# Designing an antibody Fv against a galectin

The target is a galectin from Enterobacterales, or possibly one domain of it.

Target sequence: MNFINCIHNKFLEQLFPKGLQEPVLLGQLGLDLADRASINIHVTQKPAIEINKWGVWGEDYNIIVIKLIGQFLSKIDVINWQCVDFCFLEFSQEDDIIQLNFNGNAWSVKIELRSLTFQGCDVYIK

Starting heavy and light chains: VH: QVQLVQSGAEVKKPGASVKVSCKASGYTFTSYSINWMRQAPGQGLEWMGWIFAGSGNPTYADKFQGRVTFTLDTSISTAYMELSRLRSDDTAVYYCARTNNYEAALDYWGQGTLVTVSS VL: DVVMTQSPLSLPVTLGQPASISCRSSQSLLLGKGHNYLHWYLQKPGQSPQLLIYLASNRASGVPDRFSGSGSGTDFTLKISRVEAEDVGVYYCMQALKYPLTFGQGTKLEIK

In silico complex, binder last:
């Protein structure tokens, strides 16, 4: 089971039918009221389908931002946020608990929650 | 200090399966992934995939998808690779190696396990 | 798949002389804050491979400073400033950016 399947969203599954195959960037982490978080993952992986309104991959955009809302947040641990960079995403889902681990040299972000909900995509070129 | 010790050599017939173990010591097993590579006699290295020891989620190279299974026993810090429906061209030395998920550099390797498939 | 091409495949070298090995990838390995996801390994005769250089230019722990790595994007070089007898073996580059992770063909370094 790959991370994209964990979100249970058909559009994301069409974009990334084999899941995430490259390092990703946790580009935004927002803490909301109570137990919610906004989690925006930037990917440089080419989607498997063409989306007309995004234009041409490599010419009009080369980054897709997957915007997620996490709910029932039970743990968030952030070390050296200013150093956050690309890494292969490590995740697990056991007993209705989802764990996301983003790691690097001298930094880390660990998130524990019960649900992830897809909010949409943004695209840009860099 | 970090050490990966693999199970011993195996001789198999075509169509059989083989399961190679890789016992880790000297570090926190669940903080790293275990990769599997193979090297046919006189040939280069081929990555078969990896498994994140903290999550148990494997990734398989497409070439091996459907024939290989990676599993773990975290209570004894051990990873397993099982390759099924063996063919003579699966004869190789199989290696496990450790990496983190951000550099993905294979920093410590097991000693290798020779698997010979002959009719 | 990302194809890794090494040159030369056979490298006879006189003791004490420099050596240079080229590795070229079919795709750029540069991502993020300037990291190149390219690693170098040495497999000495009869041994498992060992990590020499990670992320193109960083020496692994215990690796002598006569080894250095350079390059960016698609072209990478491993240099040995003065070859010693213990440097004999097969050198591999590996890309670690995209599944499947892939190795070059290997460069066999021998003392002539």
């Amino acid at each position: 089971m790959n991370f994209i399947n964990c979100i249970h969203n058909k559009f994301l599954e069409q974009l990334f039918p084999k899941g995430l195959q490259e390092p990703v960037l946790l580009g935004q982490l927002g803490l909301d009221l109570a137990d919610r978080a906004s989690i925006n993952i930037h990917v440089t992986q080419k989607p498997a389908i063409e989306i007309n309104k995004w234009g041409v991959w490599g010419e009009d955009y080369n980054i897709i931002v997957i915007k997620l809302i996490g709910q029932f947040l039970s743990k968030i641990d952030v070390i050296n946020w200013q150093c956050v960079d690309f890494c292969f995403l490590e995740f697990s889902q056991e007993d209705d608990i989802i764990q996301l681990n983003f790691n690097g040299n001298a930094w880390s972000v660990k998130i524990e929650l019960r649900s992830l909900t897809f909010q949409g995509c943004d695209v840009y070129i860099k | 200090q970090v050490q990966l010790v693999q199970s011993g050599a195996e001789v198999k017939k075509p169509g059989a399966s083989v399961k190679v173990s890789c016992k880790a010591s000297g570090y926190t097993f669940t903080s790293y992934s275990i990769n599997w590579m193979r090297q046919a006699p006189g040939q280069g290295l081929e990555w078969m995939g990896w498994i994140f020891a903290g999550s148990g989620n494997p990734t398989y190279a497409d070439k091996f998808q459907g024939r290989v299974t990676f599993t773990l026993d975290t209570s004894i810090s051990t990873a397993y690779m099982e390759l099924s429906r063996l063919r003579s061209d699966d004869t190789a030395v199989y290696y496990c190696a450790r990496t983190n998920n951000y550099e993905a550099a294979l920093d410590y390797w097991g000693q290798g396990t020779l698997v010979t498939v002959s009719s | 798949d990302v194809v890794m091409t090494q040159s030369p495949l056979s490298l006879p070298v006189t003791l004490g002389q420099p050596a240079s090995i080229s590795c070229r990838s079919s795709q750029s390995l540069l991502l993020g804050k300037g990291h190149n996801y390219l690693h170098w390994y040495l497999q000495k005769p009869g041994q498992s491979p060992q990590l020499l250089i990670y992320l193109a230019s960083n020496r692994a722990s215990g690796v002598p400073d006569r080894f250095s790595g350079s390059g960016s994007g698609t072209d990478f070089t491993l240099k040995i400033s003065r070859v010693e007898a213990e440097d004999v073996g097969v050198y591999y580059c590996m890309q670690a950016l995209k599944y499947p992770l892939t190795f070059g063909q290997g460069t066999k370094l021998e003392i002539k």

The target's site includes the loop from Gln21 to Pro23, the stretch from Val84 to Ser92, and Asn103 to Asn105. It mixes nonpolar side chains (Pro23, Phe86, Phe88) with acidic ones (Glu22, Asp85, Glu90).

All structures and changes in binding here are computed, not measured in a laboratory. Binder residues are marked heavy or light and numbered sequentially along each chain. The parent sequence is the best design so far.

## Mutant 1

Problem: How does binding shift, if at all, with heavy Asn101Gly, light Leu31Ile and light Lys33Phe?

Solution: Predicted binding shifts sharply downward. In the parent sequence, heavy Asn101 hydrogen-bonds to target Phe88, light Leu31 rests on target Pro23, Thr44 and Phe86, and light Lys33 holds the target backbone at Gln82 and Val84. The mutant cannot be placed reliably, and no single edit can be blamed.

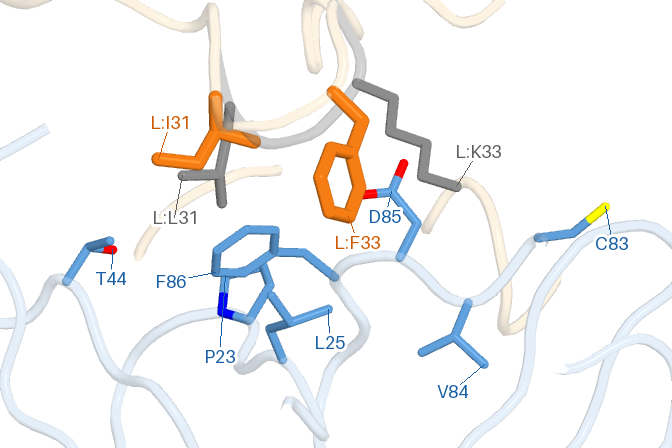
Light Lys33Phe and Leu31Ile are overlaid on the earlier pose, with old side chains gray, new ones orange, and target residues including Pro23, Asp85 and Phe86 blue. These views use one predicted model apiece and draw its polar contacts as dashes; only those that persist from model to model count as bonds in the text.

## Mutant 2

Problem: Where does light Tyr99Leu land relative to the parent sequence?

Solution: Above it in predicted binding, so the edit is carried forward. Leucine keeps tyrosine's backbone hydrogen bond to target Gln21 and its packing against target Gln21 and Phe88, while light Tyr37 gains contact with target Pro23. A smaller hydrophobic side chain may let the surfaces settle together.

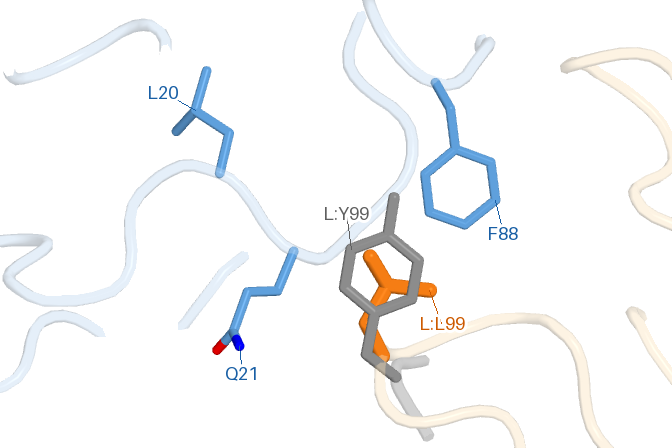
Light Tyr99Leu is shown with target Leu20, Gln21 and Phe88.

## Mutant 3

Problem: Are heavy Thr30Asn and light Leu99Asn together a help, a hindrance, or neither?

Solution: A large predicted hindrance, with no dependable pose. Heavy Thr30 has no lasting target contact, so the likelier cause is putting polar asparagine where light Leu99 meets the ring of target Phe88.

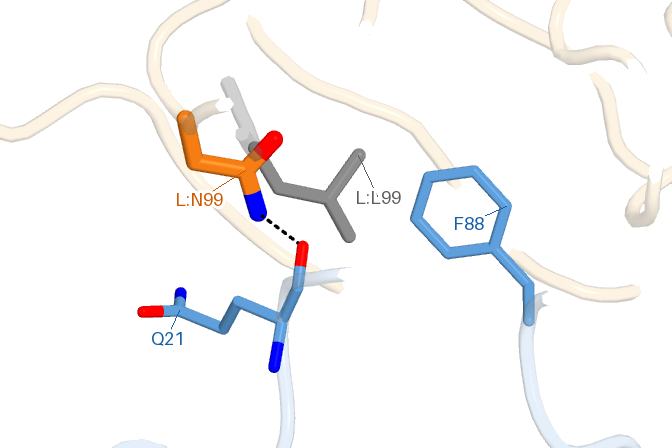
Light Leu99Asn is shown with target Gln21 and Phe88.

## Mutant 4

Problem: Is binding better after heavy Tyr102Phe, light Leu31Glu and light Leu99Asn?

Solution: No, it is predicted to be far worse, and the placement is uncertain. Heavy Tyr102, which lies against target Cys87 and Asn103 to Asn105, loses only its hydroxyl. Both light edits replace leucines at largely nonpolar contacts with polar groups, plausibly the greater cost.

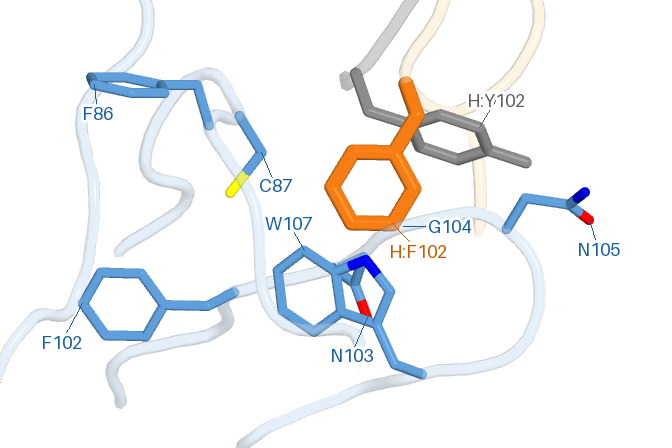
Heavy Tyr102Phe is overlaid on the earlier pose beside target Cys87 and Asn103 to Asn105.

## Mutant 5

Problem: Is the combination of heavy Gly54Asp, heavy Tyr102Lys and light Gly32Asn affinity-enhancing, affinity-reducing, or neutral?

Solution: Strongly affinity-reducing, as modelled. Heavy Lys102 trades the ring's broad packing for a salt bridge to target Asp85. Heavy Asp54 bonds with target Asn101 and Lys110 but brings its negative charge near target Glu90. Light Asn32 gains contact with target Phe86 and Lys126. Lost packing and repulsion may outweigh the gains.

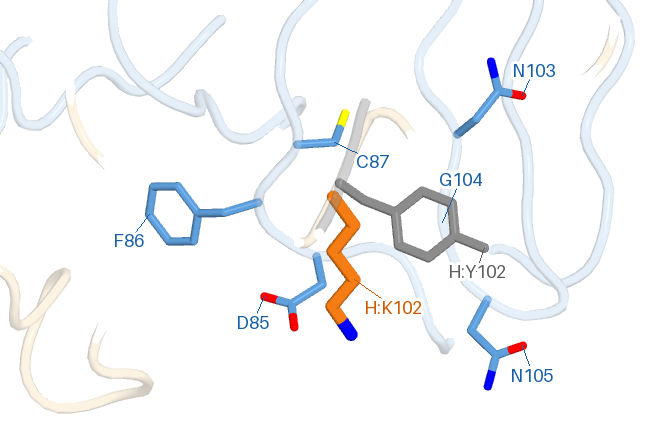
Heavy Tyr102Lys is shown with target Asp85, Cys87 and Asn103 to Asn105.

## Mutant 6

Problem: A colleague expects light Leu31Ile with light Tyr37Phe to weaken binding. Does the prediction agree?

Solution: Yes, computed binding is weaker. Light Ile31 keeps target Thr44 and Phe86 but loses target Pro23, which light Phe37 now only grazes. Both edits are conservative, yet together they loosen the packing around that proline, probably explaining the decline.

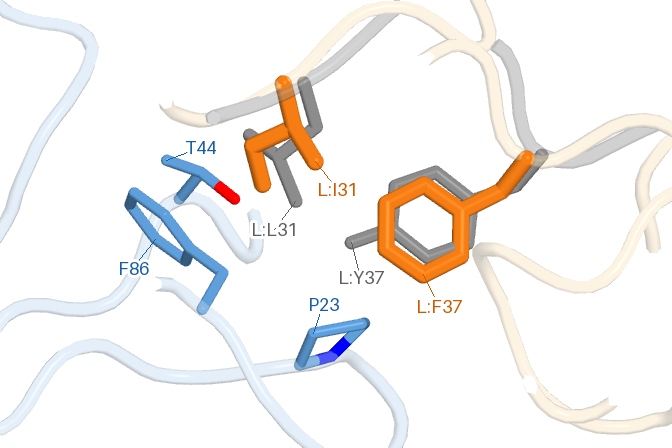
Light Leu31Ile and Tyr37Phe are shown with target Pro23, Thr44 and Phe86.

## Mutant 7

Problem: How does binding shift, if at all, with heavy Asn101Gly alone?

Solution: Steeply downward in the prediction. Heavy Asn101 hydrogen-bonds to the backbone of target Phe88 through both its main chain and its side chain, whereas the mutant finds no reliable pose. Glycine removes the side chain and may leave CDR-H3 too flexible.

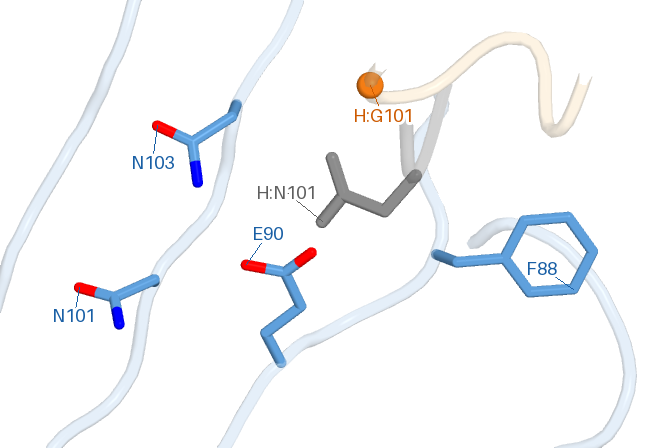
Heavy Asn101Gly is shown with target Phe88, Glu90 and Asn103.

## Mutant 8

Problem: Where do heavy Phe52Arg, heavy Asn101His and light His35Gln place the binder relative to the parent sequence?

Solution: Below it in predicted binding. Heavy Arg52 still lies against target Glu90 and adds a hydrogen bond to the backbone of target Leu89. Heavy His101 keeps the main-chain pairing with target Phe88, but its side chain bonds to target Glu90 instead. Light Gln35, like histidine, only brushes target Asp85. These contacts do not clearly explain the loss.

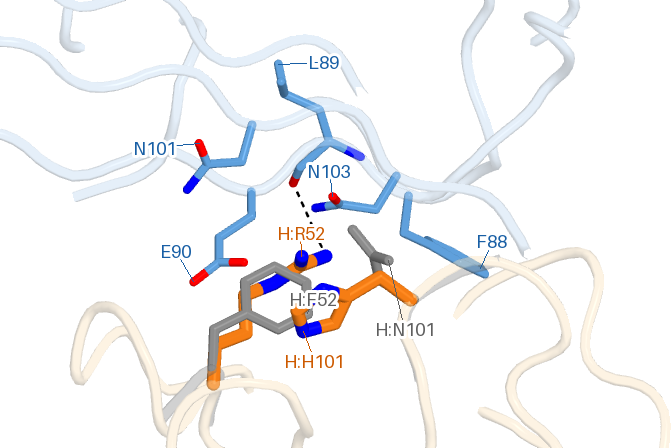
Heavy Asn101His and Phe52Arg are shown with target Phe88, Leu89 and Glu90.

## Mutant 9

Problem: What is the verdict on heavy Asn101Gly with light Gly32Ile: help, hindrance, or neither?

Solution: A major hindrance to modelled binding. Light Ile32 adds packing against target Thr44 and Ile63, but heavy Gly101 retains only the main-chain bond to target Phe88. Given mutant 7, the glycine is the probable cause.

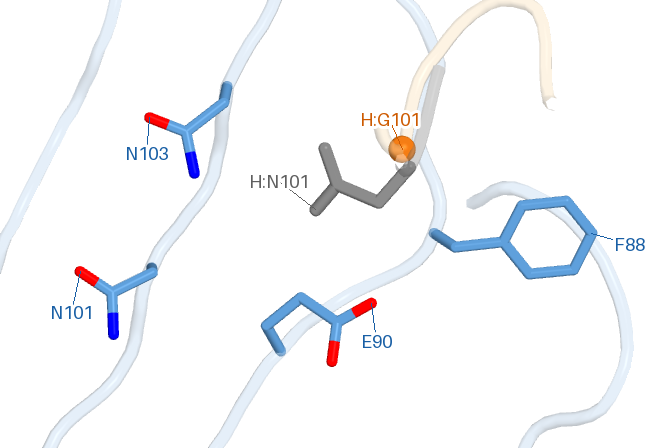
Heavy Asn101Gly appears beside target Phe88, Glu90 and Asn103.

## Mutant 10

Problem: Is binding better after heavy Thr99Ser, heavy Asn101Gly and light His35Tyr?

Solution: No, it is computed to be much worse. Heavy position 99 makes no stable target contact either way, and light position 35 still just skims target Asp85. Neither appears to offset heavy Gly101, which again lacks the side-chain bond to target Phe88.

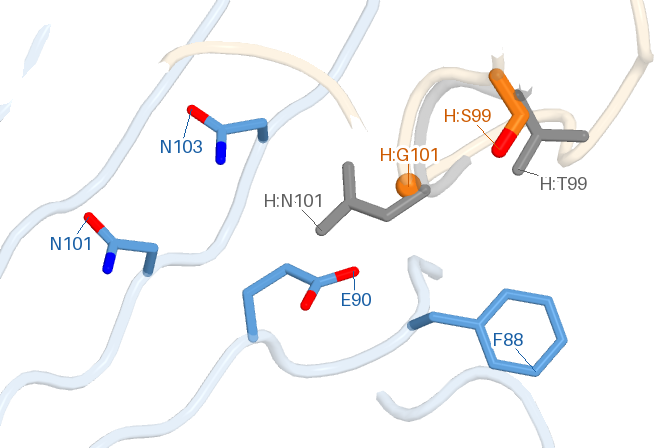
Heavy Asn101Gly and Thr99Ser are shown with target Phe88 and Glu90.

## Mutant 11

Problem: Does heavy Ala53Thr with light Gly32Asn count as affinity-enhancing, affinity-reducing, or neutral?

Solution: Affinity-enhancing by prediction, and both edits join the parent sequence. Light Asn32 rests against target Phe86, which glycine hardly reaches. Heavy Thr53 makes no steady contact, but nearby heavy Ser55 gains a hydrogen bond to target Glu90, perhaps through a shift in CDR-H2. Either edit could supply the benefit, which comes despite lost packing at target Asn103 and Asp85.

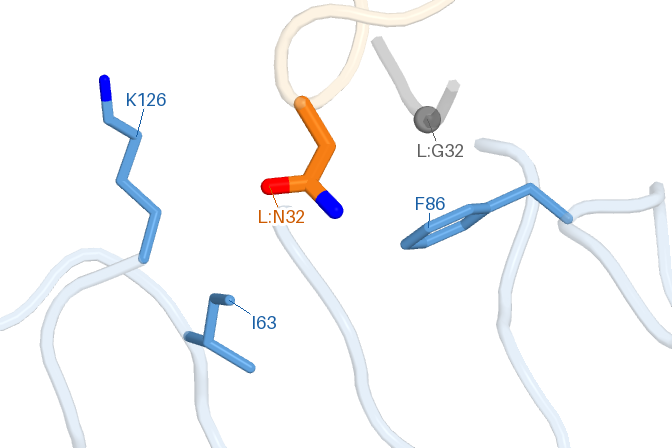
Light Gly32Asn is shown with target Ile63, Phe86 and Lys126, with the old binder overlaid on the new pose.

## Mutant 12

Problem: A colleague expects heavy Trp50Gln, heavy Tyr102Trp and light Asn32Phe to weaken binding. Is that so?

Solution: Yes, predicted binding falls. Heavy Gln50 gives up tryptophan's contact with target Phe88. Heavy Trp102 gains target Asn103 but loses target Cys87, while light Phe32 spreads over target Thr44, Ile63, Phe86 and Lys126. Uncovering target Phe88 is a plausible cause, though it is not tested alone.

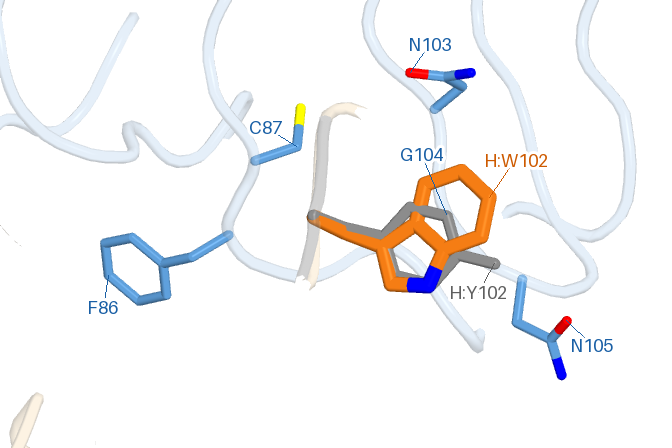
Heavy Tyr102Trp is shown with target Cys87 and Asn103 to Asn105.

## Mutant 13

Problem: How does binding shift, if at all, with heavy Tyr102Trp, heavy Ala104Pro and light Leu101Phe?

Solution: Predicted binding shifts upward, and all three edits are kept. Heavy Trp102 adds target Asn103 to tyrosine's contacts. Heavy Pro104 preserves alanine's packing against target Phe88 and may stiffen the loop, while light Phe101 reaches that ring where leucine does not. Fuller packing probably helps, but the credit cannot be divided. Heavy Asn101 loses its side-chain bond to target Phe88, suggesting that glycine's earlier cost involves more than that bond.

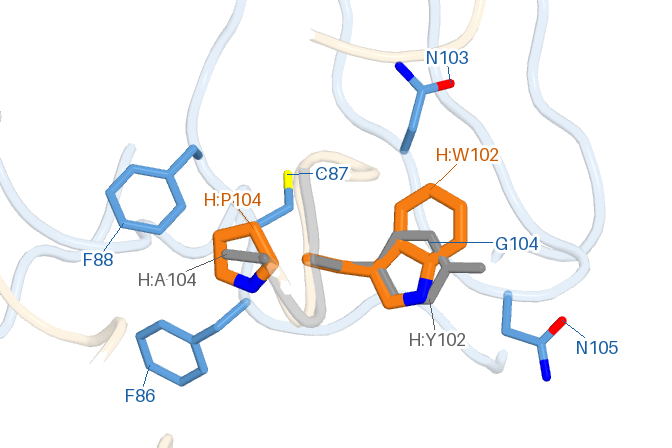
Heavy Tyr102Trp and Ala104Pro are shown with target Cys87, Phe88 and Asn103 to Asn105.

## Mutant 14

Problem: Where does light Lys98His land relative to the parent sequence?

Solution: On par in predicted binding, so lysine stays. Its salt bridge and packing with target Glu22 give way to a hydrogen bond from histidine. Either polar partner seems adequate here.

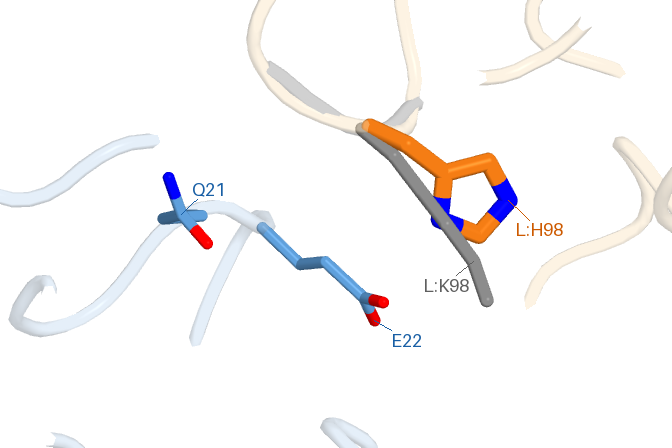
Light Lys98His is shown with target Gln21 and Glu22.

## Mutant 15

Problem: Are light Leu31Tyr and light Phe101Arg together a help, a hindrance, or neither?

Solution: A severe predicted hindrance. Light Tyr31 keeps leucine's packing and adds hydrogen bonds to target Glu22, Pro23 and Thr44. Light Arg101, however, scarcely reaches target Phe88. Replacing an aromatic neighbour of that ring with a charge is the likelier fault.

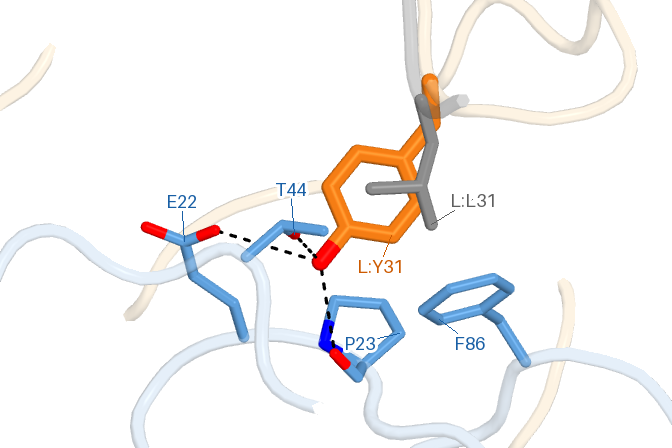
Light Leu31Tyr is shown with target Glu22, Pro23, Thr44 and Phe86.

## Mutant 16

Problem: Is binding better after light Leu31Arg, Asn32Asp and Ala96Leu?

Solution: No, it is expected to be far worse. Light Arg31 loses target Thr44, and light Tyr37 loses its packing against target Pro23. Light positions 32 and 96 make only glancing contacts before and after. Disturbed packing may outweigh a new salt bridge from light Lys33 to target Asp85.

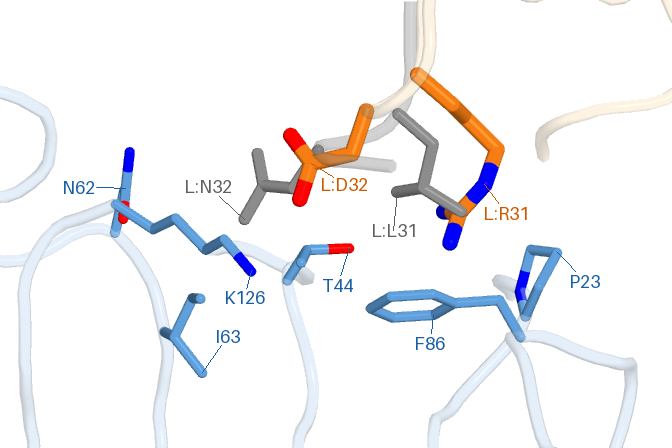
Light Leu31Arg and Asn32Asp are shown with target Pro23, Thr44, Phe86 and Lys126.

## The resulting design

Mutant 13 is the best overall, with a confidently modelled interface and far better predicted binding than the start. It carries heavy Ala53Thr, Tyr102Trp and Ala104Pro, and light Gly32Asn, Tyr99Leu and Leu101Phe.

Final sequences: VH: QVQLVQSGAEVKKPGASVKVSCKASGYTFTSYSINWMRQAPGQGLEWMGWIFTGSGNPTYADKFQGRVTFTLDTSISTAYMELSRLRSDDTAVYYCARTNNWEPALDYWGQGTLVTVSS VL: DVVMTQSPLSLPVTLGQPASISCRSSQSLLLNKGHNYLHWYLQKPGQSPQLLIYLASNRASGVPDRFSGSGSGTDFTLKISRVEAEDVGVYYCMQALKLPFTFGQGTKLEIK

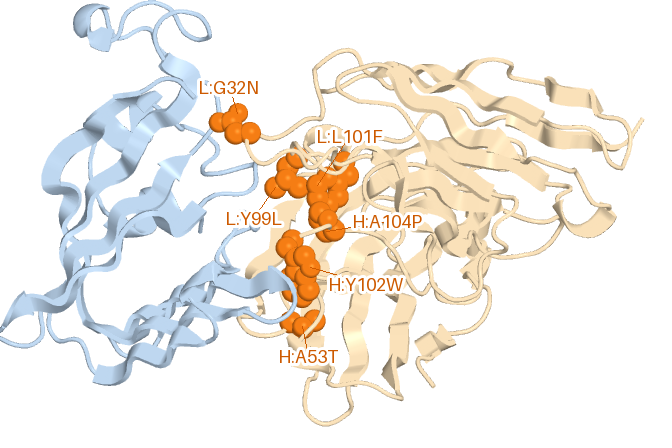
The whole complex shows the target in pale blue, the binder in pale orange, and side chains that differ from the start as orange spheres.

## What this target wants

The predictions favor surrounding target Phe88 with nonpolar side chains: heavy Trp50 and Pro104, and light Leu99 and Phe101. They favor asparagine at heavy 101, paired with that residue's backbone, and a large aromatic at heavy 102, lying across target Cys87 and Asn103 to Asn105. Light Leu31 and Tyr37 cover target Pro23. The target's acids suit polar partners, with heavy Ser55 at Glu90 and lysine or histidine at light 98 facing Glu22.

The clearest thing to avoid is glycine at heavy 101. Less certainly, because the edits come in combinations, the predictions disfavor polar replacements around target Phe88, charges at light 31 or heavy 102, an acid beside target Glu90, and looser packing at target Pro23.